User: The target is a tetratricopeptide repeat protein from Xanthomonadaceae, and the starting design is a 77-residue minibinder.

Target: MTYFRPVFVVLGLLLATTASAQRMPTVAEFYFDDDARVAAPIVAIAGEGDEVHGRLLQLIERNARNADQARAQLARALMRSGREETGRAMYTQLLDALPARAPMRSSVHWNYGWDLYRAGKPDDALAQWVLATEGRLLKPSWVPPTLALGLWRADRRDEAVQWYAAAVRTEPQAWNDPARFPQLLPDWTDAERATLTEVFTAWRANPPTWP

Starting design: GLSPLEKAFLAKYKEIARRTIKIRDQPPEDIDREEVEELKSEHEDHVEEVRKKSPKFFRQMRQRFREVMDTLNELLQ

The two are predicted to dock like this:
């Protein structure tokens, strides 16, 4: 009954955790930028389903003006339908093809992060969400609750609470009440809001001290 | 919520930050050093006004003000 006691098991857990964990940016105090354009879903054609997917493929094949939006929208549809490997490949091909300073890059990273989260890959989602916000001088208000969500699902609970606290410090009257989550987070699923309520509960029980 | 004065200070901070981003996003050869110096001076004056008139808001925004200053100083190097 002791083969789970060796230093190797503890060491293996620590090594695996540290080797795979996305390093987060330093939690800052205030996230006042309400510009949600980066966080908006990428849409080339309104709608869903096989007819829309066929039209998205046509846009991509003929290299239409909105072919990059079509690639992102189709990648999302693939990931939602359980074809995660194909959807990931389409996202990475898009990111490899985009110019380094293309305005769309942040939005692609952000949307890709959400698709990864919803596919059950919170660690990979965090990596994309960090890339989406890298180098921004104005700190977006949609970042702290999203990172808190991903960190909680990645079992990084103390970090999740710190990011939730950043939302509270920015707008305490909004984030002190989970009943506000449907209004604050209208595009989140019920399960995602319930997960953030768990983060809220942990924050309420043991709020972090700030310098 | 923020007072009307604090909202005005936040709006000015956002305006300065947007102008800083616009300059930074230019090719390095197109960056006008005099424009950066003038914006830095404007930011310093704004930060000092916030410190004097709204000390609590200044303390809350201290790191954000520092980030703009650091960006402007990097552009001057």
């Amino acid at each position: 009954m002791t083969y789970f006691r060796p230093v190797f098991v503890v060491l293996g857990l620590l090594l695996a955790t540290t080797a795979s964990a996305q390093r987060m940016p330093t939690v800052a105090e205030f996230y006042f930028d309400d510009d949600a354009r980066v966080a908006a879903p990428i849409v080339a054609i309104a709608g869903e389903g096989d007819e829309v997917h066929g039209r998205l493929l046509q846009l991509i094949e003929r290299n239409a003006r909105n072919a990059d939006q079509a690639r992102a929208q189709l990648a999302r549809a693939l990931m939602r339908s359980g074809r995660e490997e194909t959807g990931r490949a389409m996202y990475t091909q898009l990111l490899d093809a985009l110019p380094a300073r293309a305005p769309m890059r942040s939005s692609v990273h952000w949307n890709y992060g959400w698709d990864l989260y919803r596919a059950g890959k919170p660690d990979d989602a965090l990596a994309q969400w960090v890339l989406a916000t890298e180098g921004r001088l104005l700190k977006p208000s949609w970042v702290p609750p999203t990172l808190a969500l991903g960190l909680w699902r990645a079992d990084r609970r103390d970090e999740a609470v710190q990011w939730y606290a950043a939302a509270v410090r920015t707008e305490p009257q909004a984030w002190n009440d989970p009943a506000r989550f449907p209004q604050l987070l209208p595009d989140w699923t019920d399960a995602e809001r319930a997960t953030l309520t768990e983060v809220f509960t942990a924050w309420r029980a043991n709020p972090p001290t700030w310098p | 919520g923020l007072s009307p004065l604090e909202k005005a200070f936040l709006a000015k901070y956002k305006e300065i930050a947007r102008r800083t981003i616009k300059i930074r996003d230019q090719p390095p050869e197109d960056i006008d050093r005099e424009e950066v110096e003038e914006l830095k001076s404007e930011h310093e004056d704004h930060v000092e006004e916030v410190r004097k008139k709204s000390p609590k808001f200044f303390r809350q925004m201290r790191q954000r003000f520092r980030e703009v200053m650091d960006t402007l100083n990097e552009l001057l190097q």

How does the design sit?

Model: Helices 1 and 3 lie against target loops. The binder's Leu10, Lys14 and Met61 touch the target's Phe32, and its Gln60 meets Phe30. Further along, the binder's Ala17 and Ile21 rest on the target's Leu137 and Leu138. All structures and binding changes here are computed predictions, not observations.

User: What does R18H do to the binder?

Model: It is predicted to be harmless. In helix 1, Arg18 only grazes the target's Leu138, while histidine rests against it without evident benefit. The starting design remains the baseline.

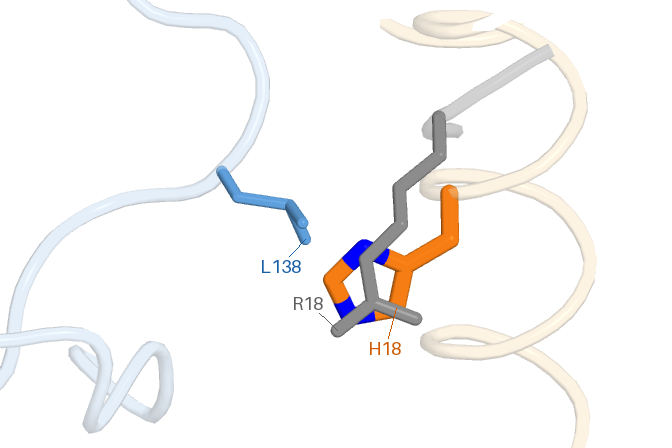
R18H beside Leu138, with the old side chain gray, the new one orange and target residues blue. These views use one predicted model apiece and draw its polar contacts as dashes; a bond that most other predictions lack is treated as absent in the text.

User: What about Q60L/R64Q in helix 3?

Model: The pair is expected to help and becomes the baseline. Leu60 keeps the contact with the target's Phe30, whose ring may prefer a nonpolar neighbor. Gln64 retains arginine's hydrogen bond to that residue's backbone but leaves the target's Lys139, possibly easing repulsion between positive charges. Neither mutation can be credited alone.

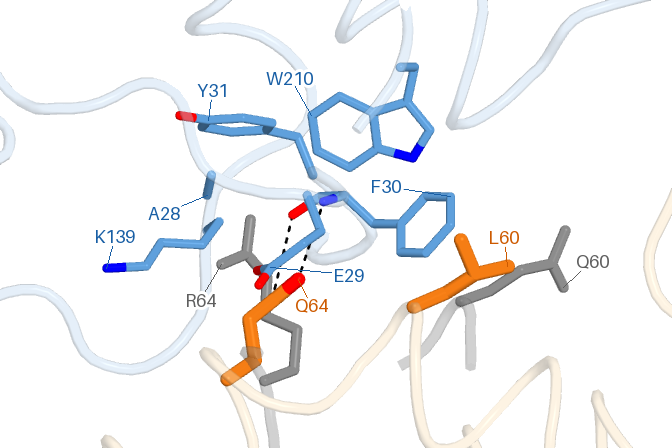
Q60L/R64Q with target residues including Phe30, Lys139 and Trp210.

User: And I21D?

Model: This is expected to be a stronger binder, and Asp21 carries forward. Isoleucine lies against the target's Leu137 and Leu138; aspartate hydrogen-bonds to the backbone of both and touches Arg136. Its carboxylate probably suits the loop's exposed backbone NH groups, outweighing a lost contact between the binder's Leu2 and the target's Phe32.

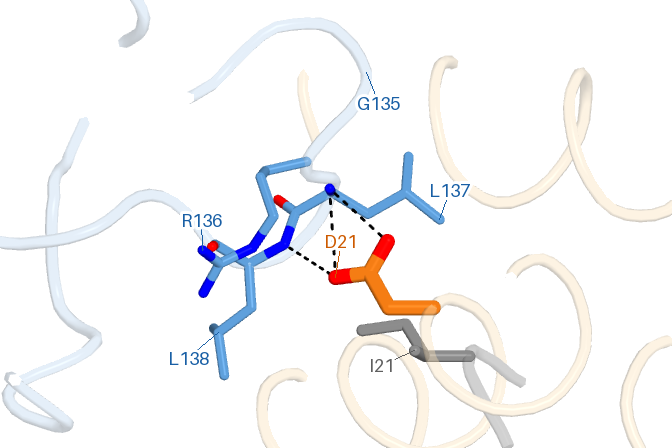
I21D beside the target loop from Gly135 to Leu138.

User: How does L10H/K14E/M61F fare?

Model: It is predicted to be very harmful, so the baseline stays. Leu10 and Lys14 had held the target's Phe32, and Met61 its Phe30. The binder now sits differently, and none of the replacements makes steady contact.

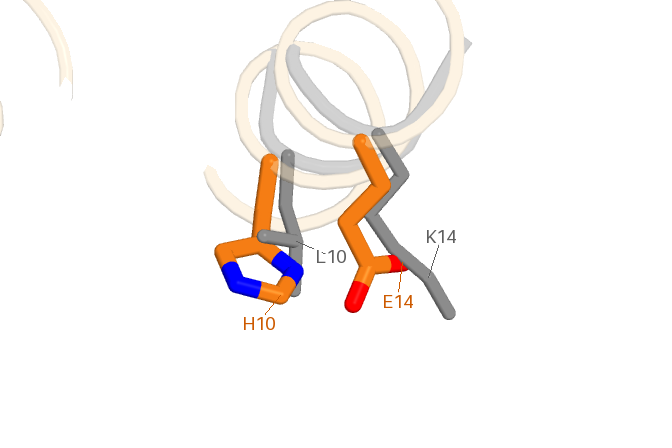
L10H and K14E, with the old binder laid onto the new pose and no target residue close enough to draw.

User: What happens with K14Q/E67V?

Model: Expect a much weaker binder, which is set aside. No reliable pose emerges. The mutations remove Lys14, which hydrogen-bonds to the target's Phe32 backbone, and Glu67, which forms a salt bridge with its Lys139. Either loss could matter.

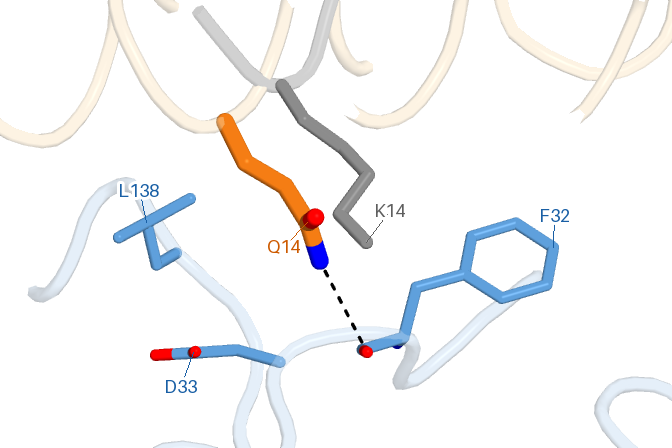
K14Q near the target's Phe32, Asp33 and Leu138.

User: And D21T/Q63M/E67D?

Model: These are expected to hurt badly and are dropped. Thr21 loses aspartate's hydrogen bonds, Met63 leaves the target's Glu29, and Asp67, perhaps too short, loses the salt bridge to the target's Lys139.

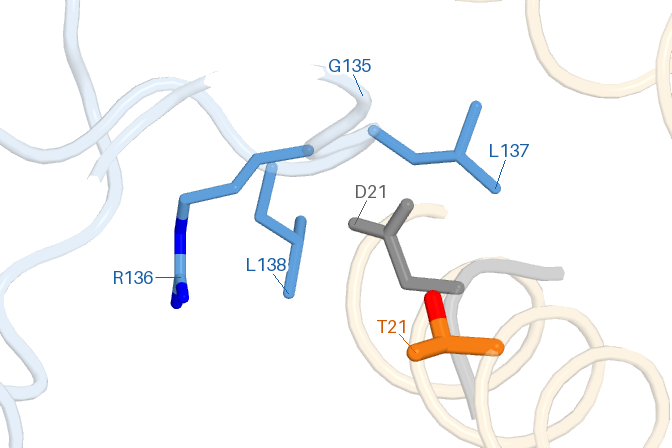
D21T alongside the target's Arg136, Leu137 and Leu138.

User: What does D25Y do?

Model: It is predicted to be very harmful, leaving the baseline unchanged. Asp25 merely brushes the target's Arg101, whereas Tyr25 hydrogen-bonds to it through its own backbone. However, the binder's Ala17 loses the target's Leu137, and Asp21 loses Arg136 and the bond to Leu138. The bulky ring may unsettle this neighboring patch.

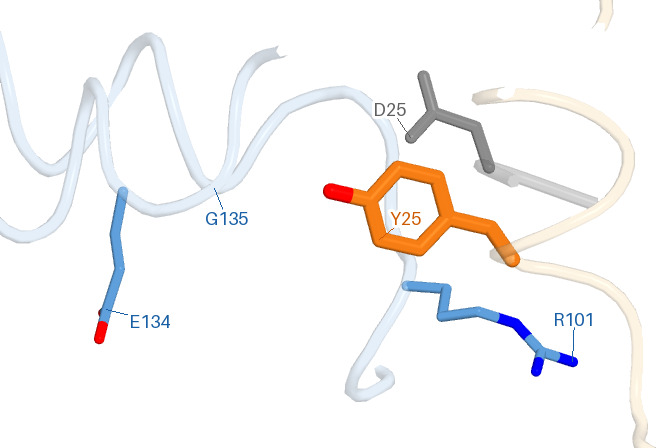
D25Y near the target's Arg101, Glu134 and Gly135.

User: How about K14I/L60M/M61L?

Model: This variant is expected to be a far weaker binder and is not kept. Met60 and Leu61 both reach the target's Phe32, but Ile14 touches only its Leu138. Isoleucine's side chain cannot donate lysine's hydrogen bond, a plausible cost, though the mutations are not separated.

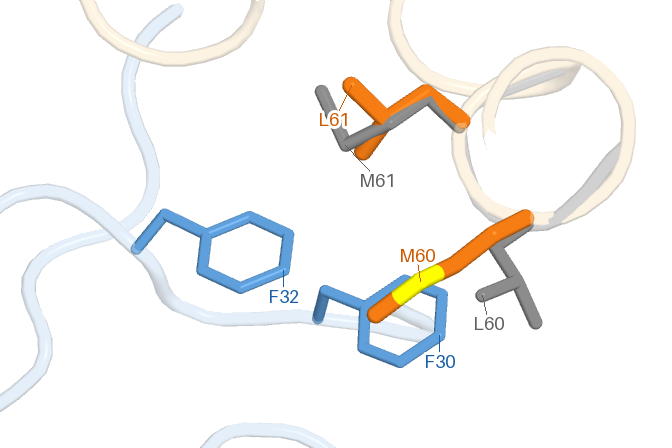
L60M and M61L by the target's Phe30 and Phe32, with the old binder laid onto the new pose.

User: What comes of D21W/R62Y?

Model: The pair is expected to hurt severely, so the baseline holds. There is no dependable pose to inspect. Arg62 had hardly touched the target's Glu29, so the likelier cause is a large indole replacing Asp21's compact hydrogen-bonding group.

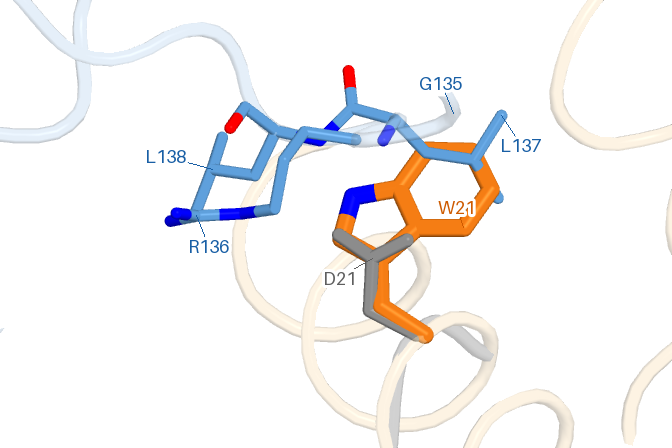
D21W by the target's Gly135 to Leu138, with the variant laid onto the earlier pose.

User: And Y13F/Q26L/R62Q?

Model: The combination is predicted to be very harmful and is discarded. Phe13 lacks the hydroxyl with which Tyr13 bonds to the target's Leu137 backbone, and Asp21 loses the target's Arg136. Binder positions 26 and 62 make little contact before or after, making the hydroxyl a suspect.

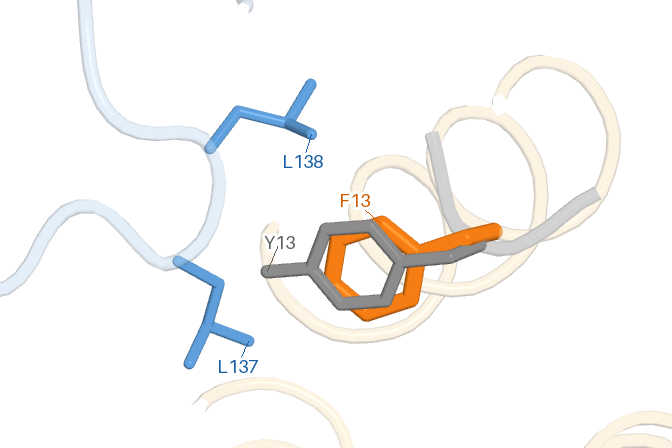
Y13F next to the target's Leu137 and Leu138.

User: What about L10I/Y13F/A17L?

Model: A much weaker binder is expected, with no trustworthy pose, and the baseline stays. The hydroxyl is again missing, and Leu17 may crowd the target's Leu137 and Leu138, where alanine fits. Branching at position 10 could also disturb contact with the target's Phe32.

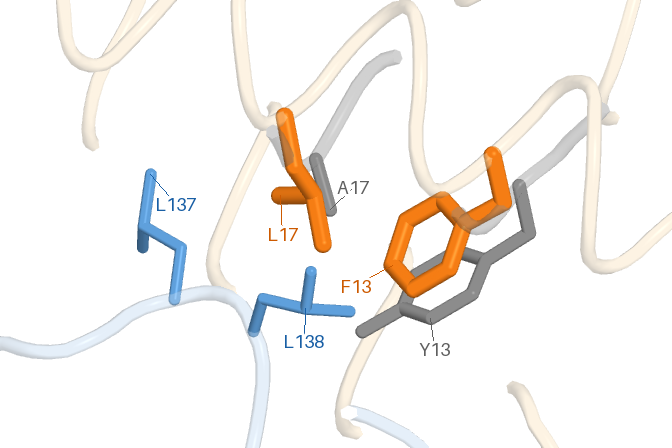
Y13F and A17L facing the target's Leu137 and Leu138.

User: How does D21S/Q26R do?

Model: It is expected to hurt and is not adopted. Arg26 gains a hydrogen bond from its backbone to the target's Arg101, but Ser21 only skims Leu137, without aspartate's bonds. The binder's Lys14 and Ala17 also lose contacts.

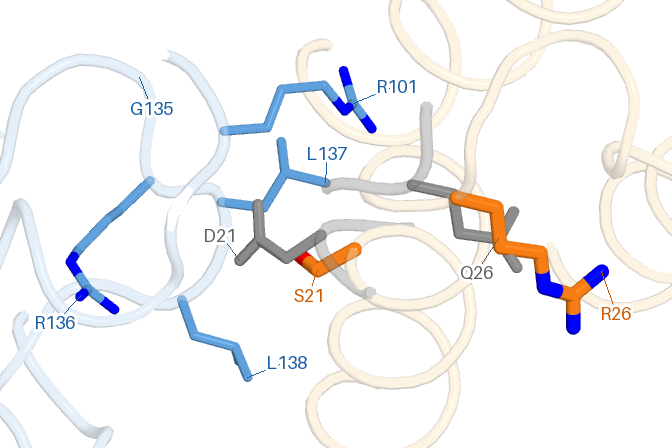
D21S/Q26R with the target's Arg101 and Gly135 to Leu138.

User: And Q63M by itself?

Model: It is predicted to be harmless, and the baseline keeps glutamine. Both residues touch the target's Glu29 and bond to it through their own backbone, which needs no particular side chain. This suggests that D21T or E67D drove the earlier loss.

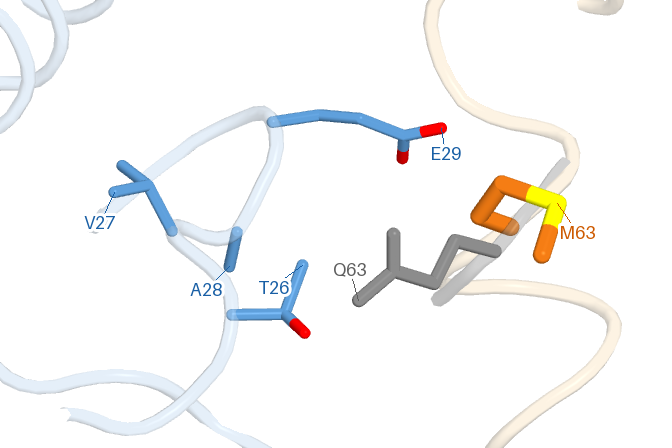
Q63M beside the target's Thr26 to Glu29.

User: What does L2F/R24K/L60I do?

Model: Together they are predicted to be helpful and form the new baseline. Phe2, in a loop, reaches the target's Phe32, which Leu2 did not steadily touch; ring against ring may contribute. Lys24 keeps the bond to the target's Gly135 backbone but loses Arg101. Ile60 stays on the target's Phe30 and leaves Trp210. No single mutation's share is clear.

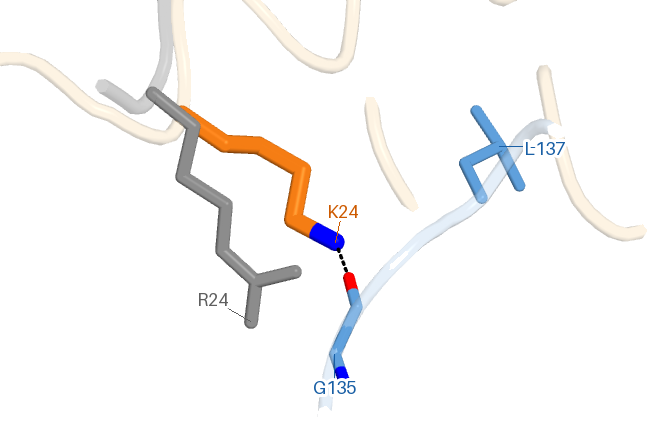
R24K near the target's Gly135 and Leu137.

User: What about D21S/E67D?

Model: This is expected to be a weaker binder, so neither is kept. Serine again lacks aspartate's hydrogen bonds, and Ala17 slips off the target's Leu137. Glu67 is only marginally in contact in this baseline, which points toward position 21.

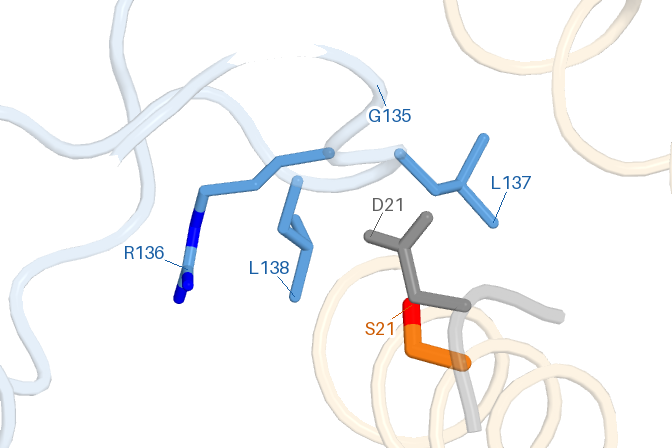
D21S against the target's Gly135 to Leu138.

User: And E48R/I60L?

Model: The pair is predicted to be neutral, and the baseline stands. Position 48, in helix 2, makes no steady contact either way. Leucine covers the target's Phe30 as isoleucine does, while Gln64 gains a hydrogen bond to the target's Glu29.

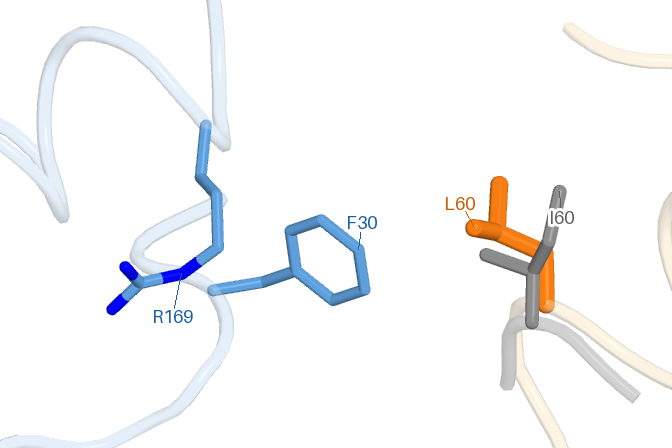
I60L with the target's Phe30 and Arg169.

User: What does E29G do in the binder's loop?

Model: It is predicted to be harmless and is not carried forward. Neither glutamate nor glycine has lasting contact with the target.

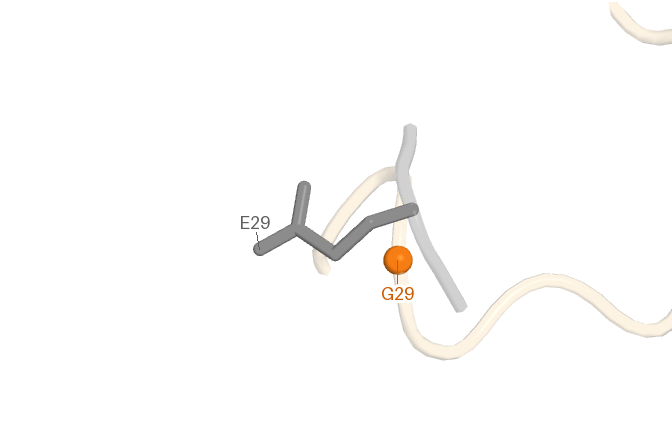
E29G, with no target residue close enough to draw.

User: Which design comes out best?

Model: The baseline from the L2F/R24K/L60I round, carrying L2F/I21D/R24K/Q60I/R64Q relative to the start. It is expected to be a much stronger binder than the starting design, with a confidently predicted interface.

Final design: GFSPLEKAFLAKYKEIARRTDKIKDQPPEDIDREEVEELKSEHEDHVEEVRKKSPKFFRIMRQQFREVMDTLNELLQ

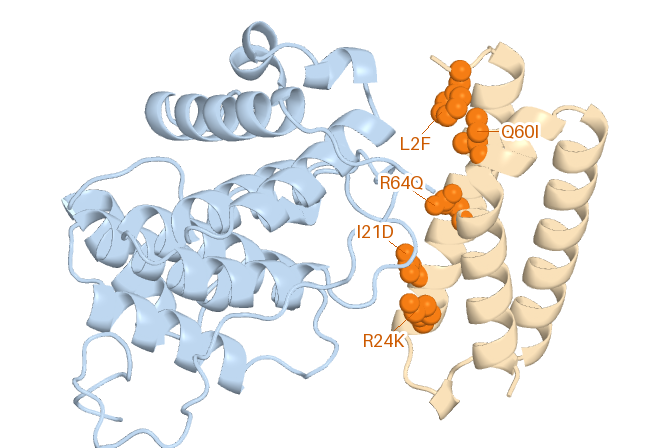
The final complex, with the target pale blue, the binder pale orange and side chains that differ from the start as orange spheres.

User: What does this target want from a binder?

Model: The predictions favor nonpolar cover for two loop patches, anchored by hydrogen bonds to the target's backbone. Around the target's Phe30 and Phe32, that means binder Phe2, Leu10, Met61 and leucine or isoleucine at 60, with Lys14 supplying a hydrogen bond. At the target's Gly135 to Leu138, they favor Asp21, the best-supported choice, alongside Tyr13, a small Ala17 and lysine or arginine at 24.

They disfavor tyrosine at binder position 25. Every variant that replaces Asp21, Lys14 or Tyr13 is also predicted to bind more weakly, although each carries other mutations. Binder positions 18, 29, 48 and 63 tolerate the substitutions tried, so the chemistry to preserve lies mainly against those two target loops.